The surface covered by the binder was a mostly helical patch on an acyl carrier protein from an unclassified Streptomyces, where acidic side chains lay beside exposed hydrophobic ones. The binder was a nanobody (VHH) of 122 residues. All structures and binding outcomes described here were computational predictions, and none was measured.

Target sequence, possibly one domain of the protein: MDTIDPTDSLAVVAAAIAGEVEIATAELDLDCPIRSIPGLESVKLLRAIAEIERVRSVAIPDDFLFEAETARELAGLIEGLPKESS

Starting nanobody: EVQLQASGGGLVQAGGSLRLSCAASGSFDYIIAMAWYRQSPGKERELVAKSLGSAPTYADSVKGRFTISNDAAKNTVDLQMNSLKPEDTAVYYCNARVKLPGAPPGYLTDVWGQGTQVTVSS

This is the structural model for those sequences.
């Protein structure tokens, strides 16, 4: 079974969100509103964001969460972020 | 400040292609979206295509014919316009939605470039 490519922002975002709502990543609708995803309450969304930040080594601005409607849009915004140095 | 420089307009026959380019320069924390709008005489400016980060959205009238793409490293957005129709004749405007340094959370600024004329003859 292939692992998620940590440099693929869409794959990382999809896996983080799907993991919080306990569905297979392939079952996640990348184009529906994030706020419409069943079971994705605020605490779970924040945990998914923290996981994405960890895997991608980025700091996600709050404005991205306000402007992105879908997981695909959020991934598109994250793709353009510079990596944080360790 | 932030400035947008657009290029690539001109005259083309119906069925032809043009590529518009827009580059952002200046001082900003990040660009959240870049977009192309157009305006024909006597009409309101309308959205043609928007890139939210790398995620595109298109007006229904241009889907399948126009492609928006961005290069975040160069802060540029391009609009490839194929299968052009006389109805696409308009002044095309580049737009960027940016976070200016020091702006409070949730305060984004729209920046506009000068228009570039696209004319499609039959």
């Amino acid at each position: 079974m292939d692992t998620i490519d940590p440099t693929d922002s869409l794959a990382v975002v999809a896996a983080a969100i799907a993991g919080e709502v306990e569905i297979a990543t392939a079952e996640l609708d990348l184009d529906c509103p994030i706020r419409s995803i069943p079971g994705l309450e605020s605490v779970k969304l924040l945990r998914a964001i923290a996981e994405i930040e960890r895997v991608r080594s980025v700091a996600i601005p709050d404005d991205f969460l306000f402007e992105a409607e879908t997981a695909r849009e959020l991934a598109g915004l994250i793709e353009g972020l510079p990596k944080e140095s360790s | 400040e932030v400035q947008l420089q657009a290029s690539g307009g001109g005259l083309v026959q119906a069925g032809g292609s043009l590529r518009l380019s827009c580059a952002a320069s200046g001082s900003f924390d990040y660009i959240i979206a870049m977009a192309w709008y157009r305006q024909s005489p006597g009409k309101e400016r309308e959205l043609v295509a928007k890139s939210l980060g790398s995620a595109p959205t298109y007006a229904d009238s241009v889907k399948g014919r126009f492609t928006i793409s961005n290069d975040a490293a160069k802060n540029t957005v391009d609009l490839q316009m194929n299968s052009l129709k006389p109805e696409d004749t308009a002044v095309y405007y580049c737009n960027a939605r940016v976070k200016l340094p020091g702006a409070p959370p949730g305060y984004l600024t729209d920046v506009w470039g000068q228009g570039t004329q696209v004319t499609v003859s039959s």

Residues were numbered sequentially along each chain, not by an antibody scheme. In the binder's CDR1 loop, Tyr30 rested against target Pro61, Asp63 and Phe64 and hydrogen-bonded to Asp63, while Ile32 met Asp63, Phe64, Glu67 and Leu77. In CDR2, Leu52 lay against target Glu67, Glu73 and Leu77, Ser54 hydrogen-bonded to the backbone of Gly76, and Ala55 touched Glu73. In CDR3, Lys99 formed a salt bridge with target Asp63, the Gly106 backbone hydrogen-bonded to the same aspartate, and Leu108 leaned on Glu67.

The first mutant, Leu52Ile, ranked better than the starting design and became the current lead. Isoleucine kept the packing against target Glu73 and Leu77 but gave up Glu67. Elsewhere, binder Ala55 reached target Arg72 and binder Leu108 reached Asp63, while Ile32 left target Leu77 and Ser54 lost its hydrogen bonding to Gly76. Branching nearer the backbone may have let the loops settle into a fit that outweighed these losses.

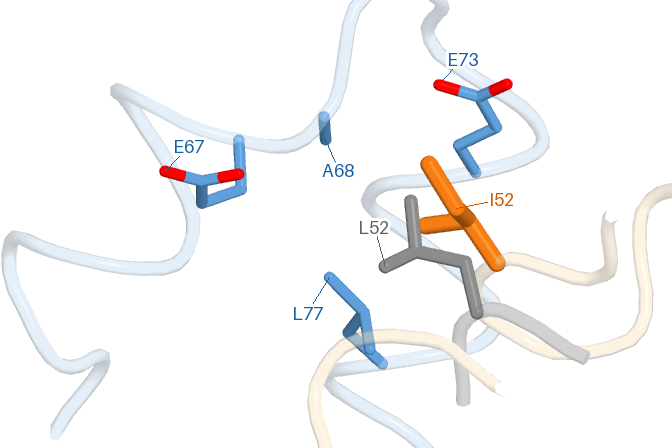
Leu52Ile is shown with the old side chain in gray, the new one in orange, and target Glu67, Ala68, Glu73 and Leu77 in blue. Here and below, any dashes link polar atoms that lie close in one sampled model; a bond that most other predictions lack is treated as absent in the text.

Combining Ile31Gly, Ala55Pro and Leu108Ser had a strongly negative predicted effect. In the lead, Ile31 had grazed target Leu77, Ala55 had met Arg72 and Glu73, and Leu108 had covered Asp63 and Glu67. The mutant could not be placed reliably on the target. Lost nonpolar bulk and altered backbone flexibility were both plausible causes, and no single replacement could be blamed.

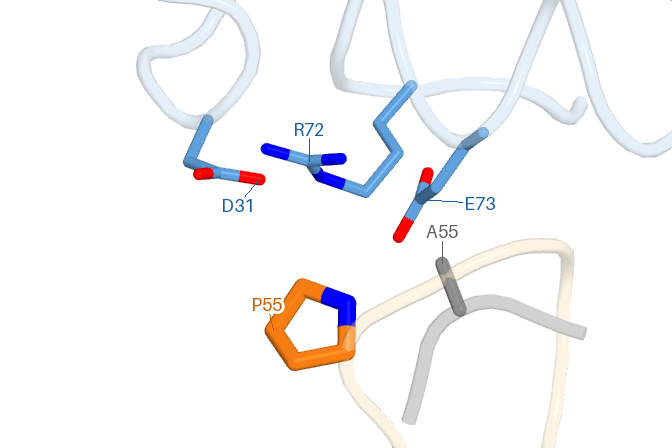
Ala55Pro is shown with target Asp31, Arg72 and Glu73.

Ile32Val left computed binding about level, and the lead was retained. Shorter by a methyl group, valine stayed against target Phe64 and Glu67 but no longer reached Asp63, which suggested that this last contact contributed little.

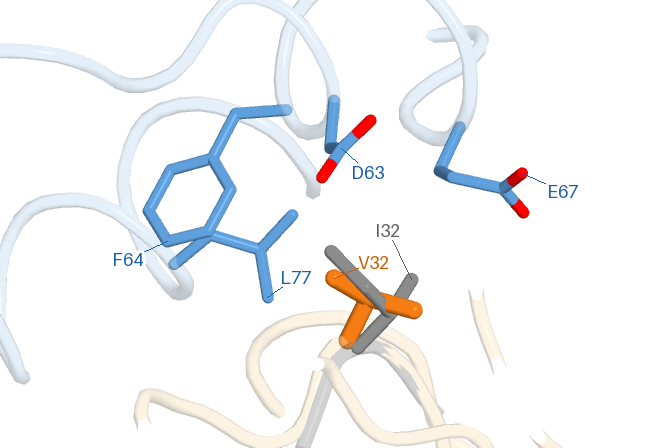
Ile32Val appears with target Asp63, Phe64, Glu67 and Leu77.

A mutant carrying Ile31Val, Gly53Val and Leu108Phe ranked far worse than the current lead. Binder Gly53 had skimmed target Arg72, Glu73, Gly76 and Leu77, Ile31 had brushed Leu77, and Leu108 had rested on Asp63 and Glu67. No dependable arrangement emerged for the mutant. Crowding at position 53 or 108 was possible, but the replacements could not be separated.

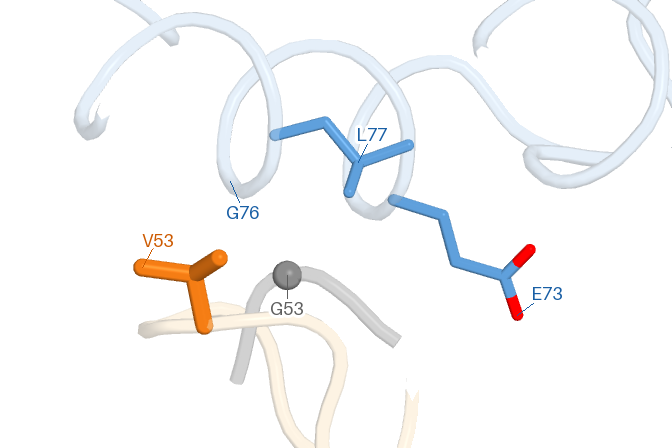
Gly53Val is drawn beside target Glu73, Gly76 and Leu77.

Tyr30Glu was predicted to destabilize the complex severely. The tyrosine had spread across target Pro61, Asp63 and Phe64 and hydrogen-bonded to Asp63, whereas the mutant had no well-defined binding mode. Glutamate probably both removed the aromatic packing and brought a negative charge close to the target's aspartate.

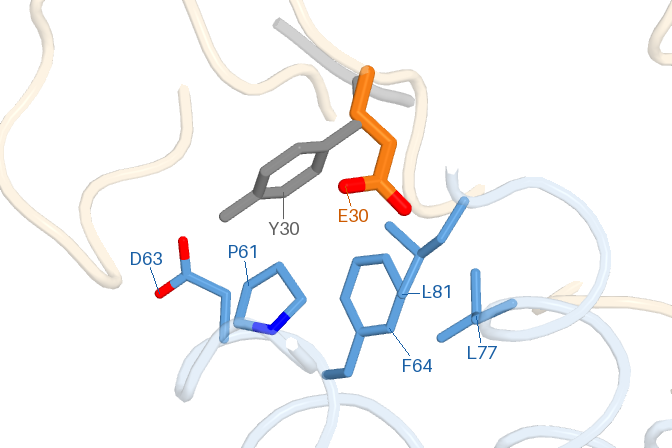
Tyr30Glu is overlaid on the earlier design's pose, with target Pro61, Asp63, Phe64, Leu77 and Leu81.

With Ile31Val, Thr57Val and Leu108Trp together, computed binding went down sharply. Binder Ile31 and Thr57 had made only glancing contact with target Leu77 and Glu73, respectively, while Leu108 had packed against Asp63 and Glu67. The large indole may have fitted poorly there, although the mutant's position was uncertain and the other replacements could have contributed.

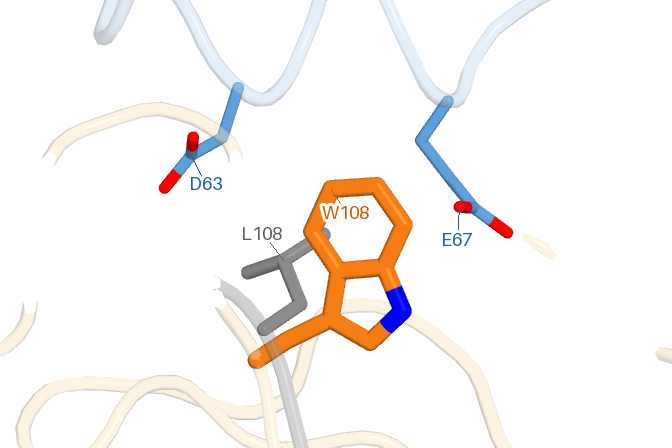
Leu108Trp is shown with target Asp63 and Glu67.

Leu108Asn, made alone, ranked far worse than the current lead. Leucine had lain against target Asp63 and Glu67, and with asparagine no convincing complex was obtained. Because the two side chains are broadly similar in shape, the result suggested that this position needed nonpolar surface despite its acidic neighbours.

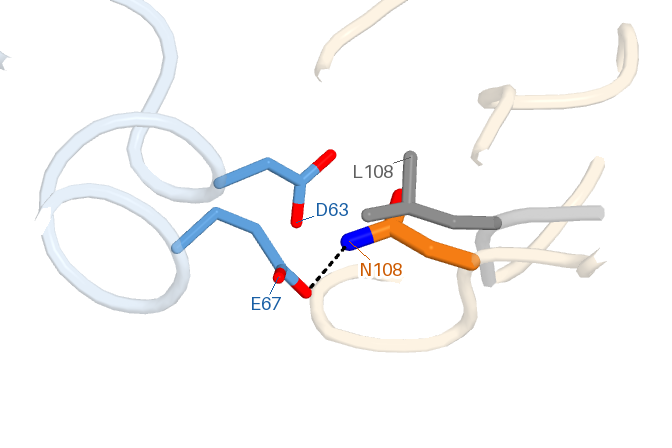
Leu108Asn appears alongside target Asp63 and Glu67.

The predicted effect of Gly53Glu was strongly negative. Glycine had sat just within reach of target Arg72, Glu73, Gly76 and Leu77, and the mutant could not be positioned with confidence. A side chain probably had little room so near this helix, and a carboxylate could also have been repelled by Glu73.

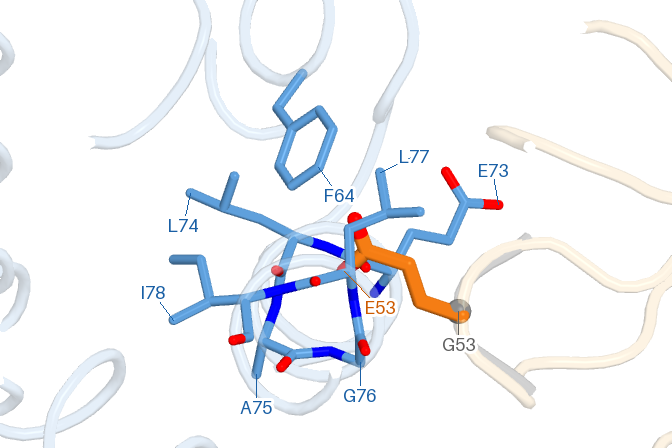
Gly53Glu is overlaid on the earlier design's pose, with target Phe64 and the stretch from Glu73 to Ile78.

Ala55His ranked worse and was not kept. Histidine packed against target Arg72 and Glu73 just as alanine had, so the contacts did not explain the decline. Its larger, polar ring may have suited that spot less well than a compact aliphatic group.

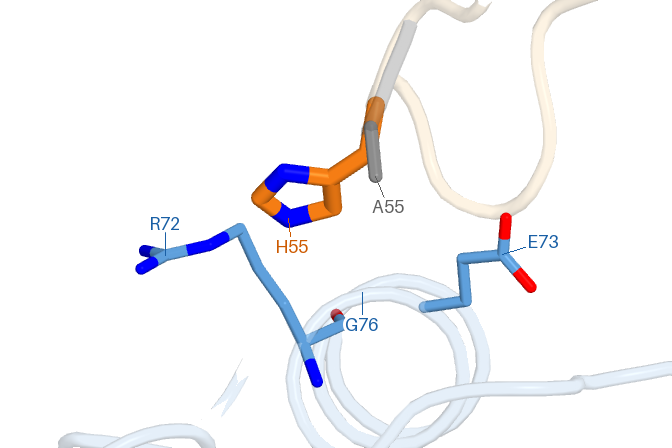
Ala55His is drawn with target Arg72, Glu73 and Gly76.

Together, Ile32Val, Ala55Val and Lys99Arg were predicted to stabilize the complex, and all three entered the current lead. Val32 held target Phe64 and Glu67 but not Asp63, and Val55 kept alanine's contacts with Arg72 and Glu73. Arg99 only brushed target Asp63, as the lysine had by then, and the binder's Gly106 backbone lost its hydrogen bond to that residue. Since Ile32Val alone had been neutral, the gain presumably came from one of the other replacements or from the combination.

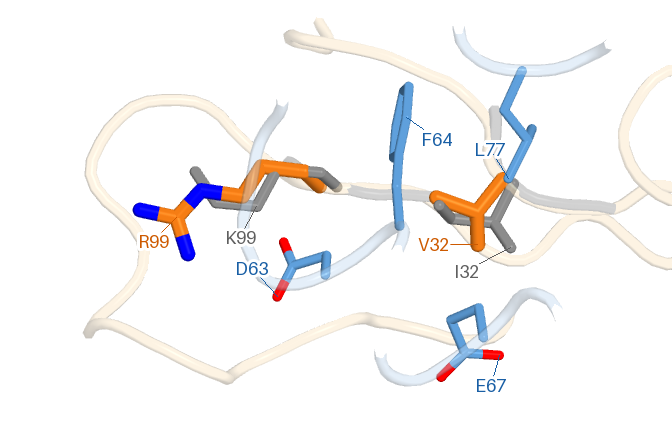
Ile32Val and Lys99Arg are shown with target Asp63, Phe64, Glu67 and Leu77.

Thr57Leu sent computed binding steeply down from that of the new lead. Neither threonine nor leucine made a persistent contact with the target, so the interface offered no direct explanation. An effect on the shape of CDR2 was one possibility.

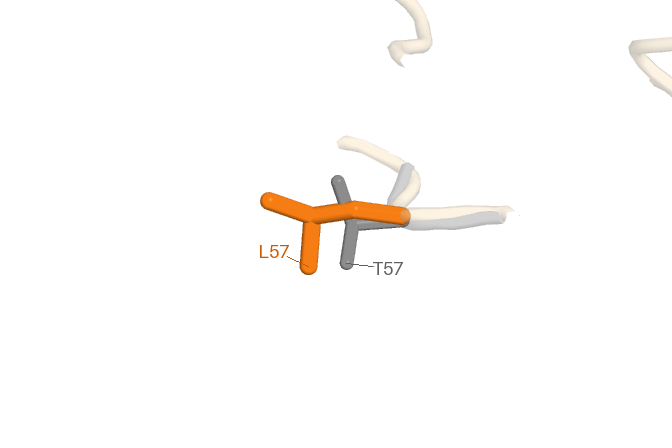
Thr57Leu is shown with no target residue near enough to draw.

Gly106Pro ranked about the same as the current lead and was not carried forward. Glycine's faint contact with target Asp63 disappeared, while binder Arg99 gained a salt bridge to that aspartate. The new charge pair brought no evident net benefit, perhaps because exposed salt bridges compete with water.

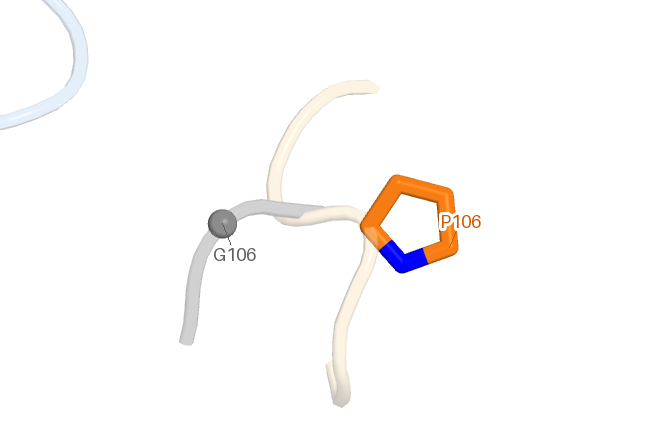
Gly106Pro is shown with the old binder overlaid on the new pose and no target residue within drawing range.

For Ile31Leu, the predicted effect was neutral, and isoleucine stayed. Both isomers only grazed target Leu77, consistent with a peripheral position that accepted either shape.

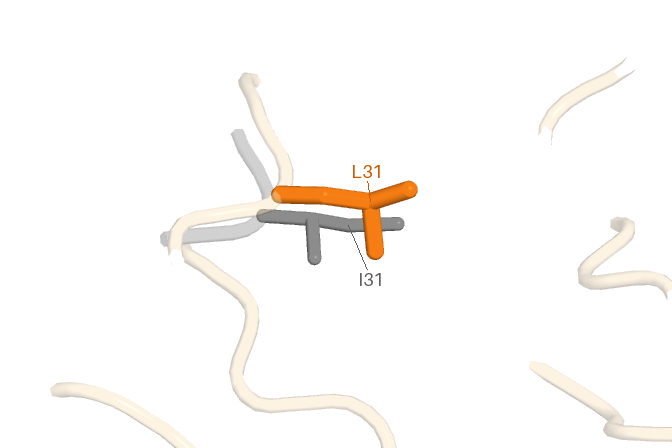
Ile31Leu appears with no target residue close enough to include.

Gly53Lys was predicted to destabilize the complex greatly. Glycine had lightly touched target Glu73, Gly76 and Leu77, whereas the lysine mutant found no reliable placement. Side chains of opposite charge had now fared alike, which pointed to limited space, or a backbone conformation suited to glycine, more than to electrostatics.

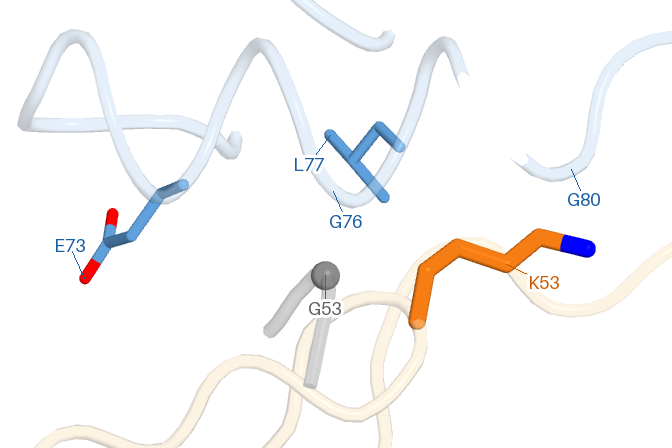
Gly53Lys is drawn with target Glu73, Gly76, Leu77 and Gly80.

With Ala33Arg, computed binding went up, and this mutant became the current lead. Neither residue held a steady contact with the target, leaving the gain unexplained by direct interactions. The added positive charge may have complemented the acidic surface from a distance, or the longer side chain may have supported nearby loops.

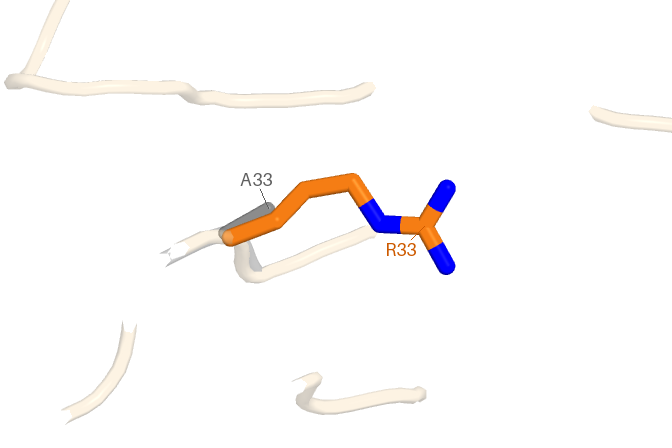
Ala33Arg is shown with no target residue near enough to draw.

Arg97Phe had a negative predicted effect, and arginine was retained. This CDR3 residue had formed a salt bridge with target Glu67, whereas phenylalanine merely packed against it. Contact alone apparently did not make up for the lost charge pairing.

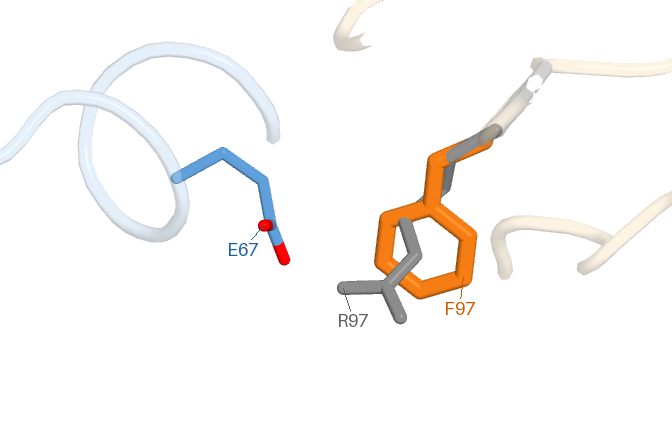
Arg97Phe appears beside target Glu67.

The best design overall carried Ile32Val, Ala33Arg, Leu52Ile, Ala55Val and Lys99Arg. It ranked far better than the starting nanobody, and its interface was predicted with moderate confidence.

Final nanobody: EVQLQASGGGLVQAGGSLRLSCAASGSFDYIVRMAWYRQSPGKERELVAKSIGSVPTYADSVKGRFTISNDAAKNTVDLQMNSLKPEDTAVYYCNARVRLPGAPPGYLTDVWGQGTQVTVSS

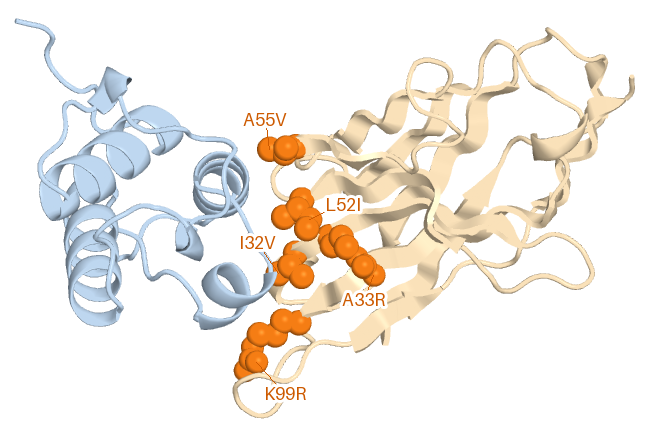
The whole final complex is shown with the target in pale blue, the binder in pale orange, and side chains that differ from the start as orange spheres.

For this target, the predictions favored a binder that combined aromatic and aliphatic packing with selectively placed positive charge. In CDR1, that meant tyrosine at position 30, able to cover target Pro61 and Phe64 while hydrogen-bonding to Asp63, and valine or isoleucine at 32 against Phe64 and Glu67. In CDR2, it meant isoleucine at 52 against target Glu73 and Leu77, and a small nonpolar residue at 55 against Arg72 and Glu73. In CDR3, it meant arginine at 97 paired with target Glu67, and leucine at 108 across Asp63 and Glu67. Binder Arg33 and Thr57 were also preferred, although neither had a lasting target contact. The predictions argued against an acidic residue at 30, a side chain at 53, histidine at 55, leucine at 57 and loss of the charge at 97. They also disfavored a polar residue at 108, while aromatic residues there fared poorly but were tested only alongside other replacements.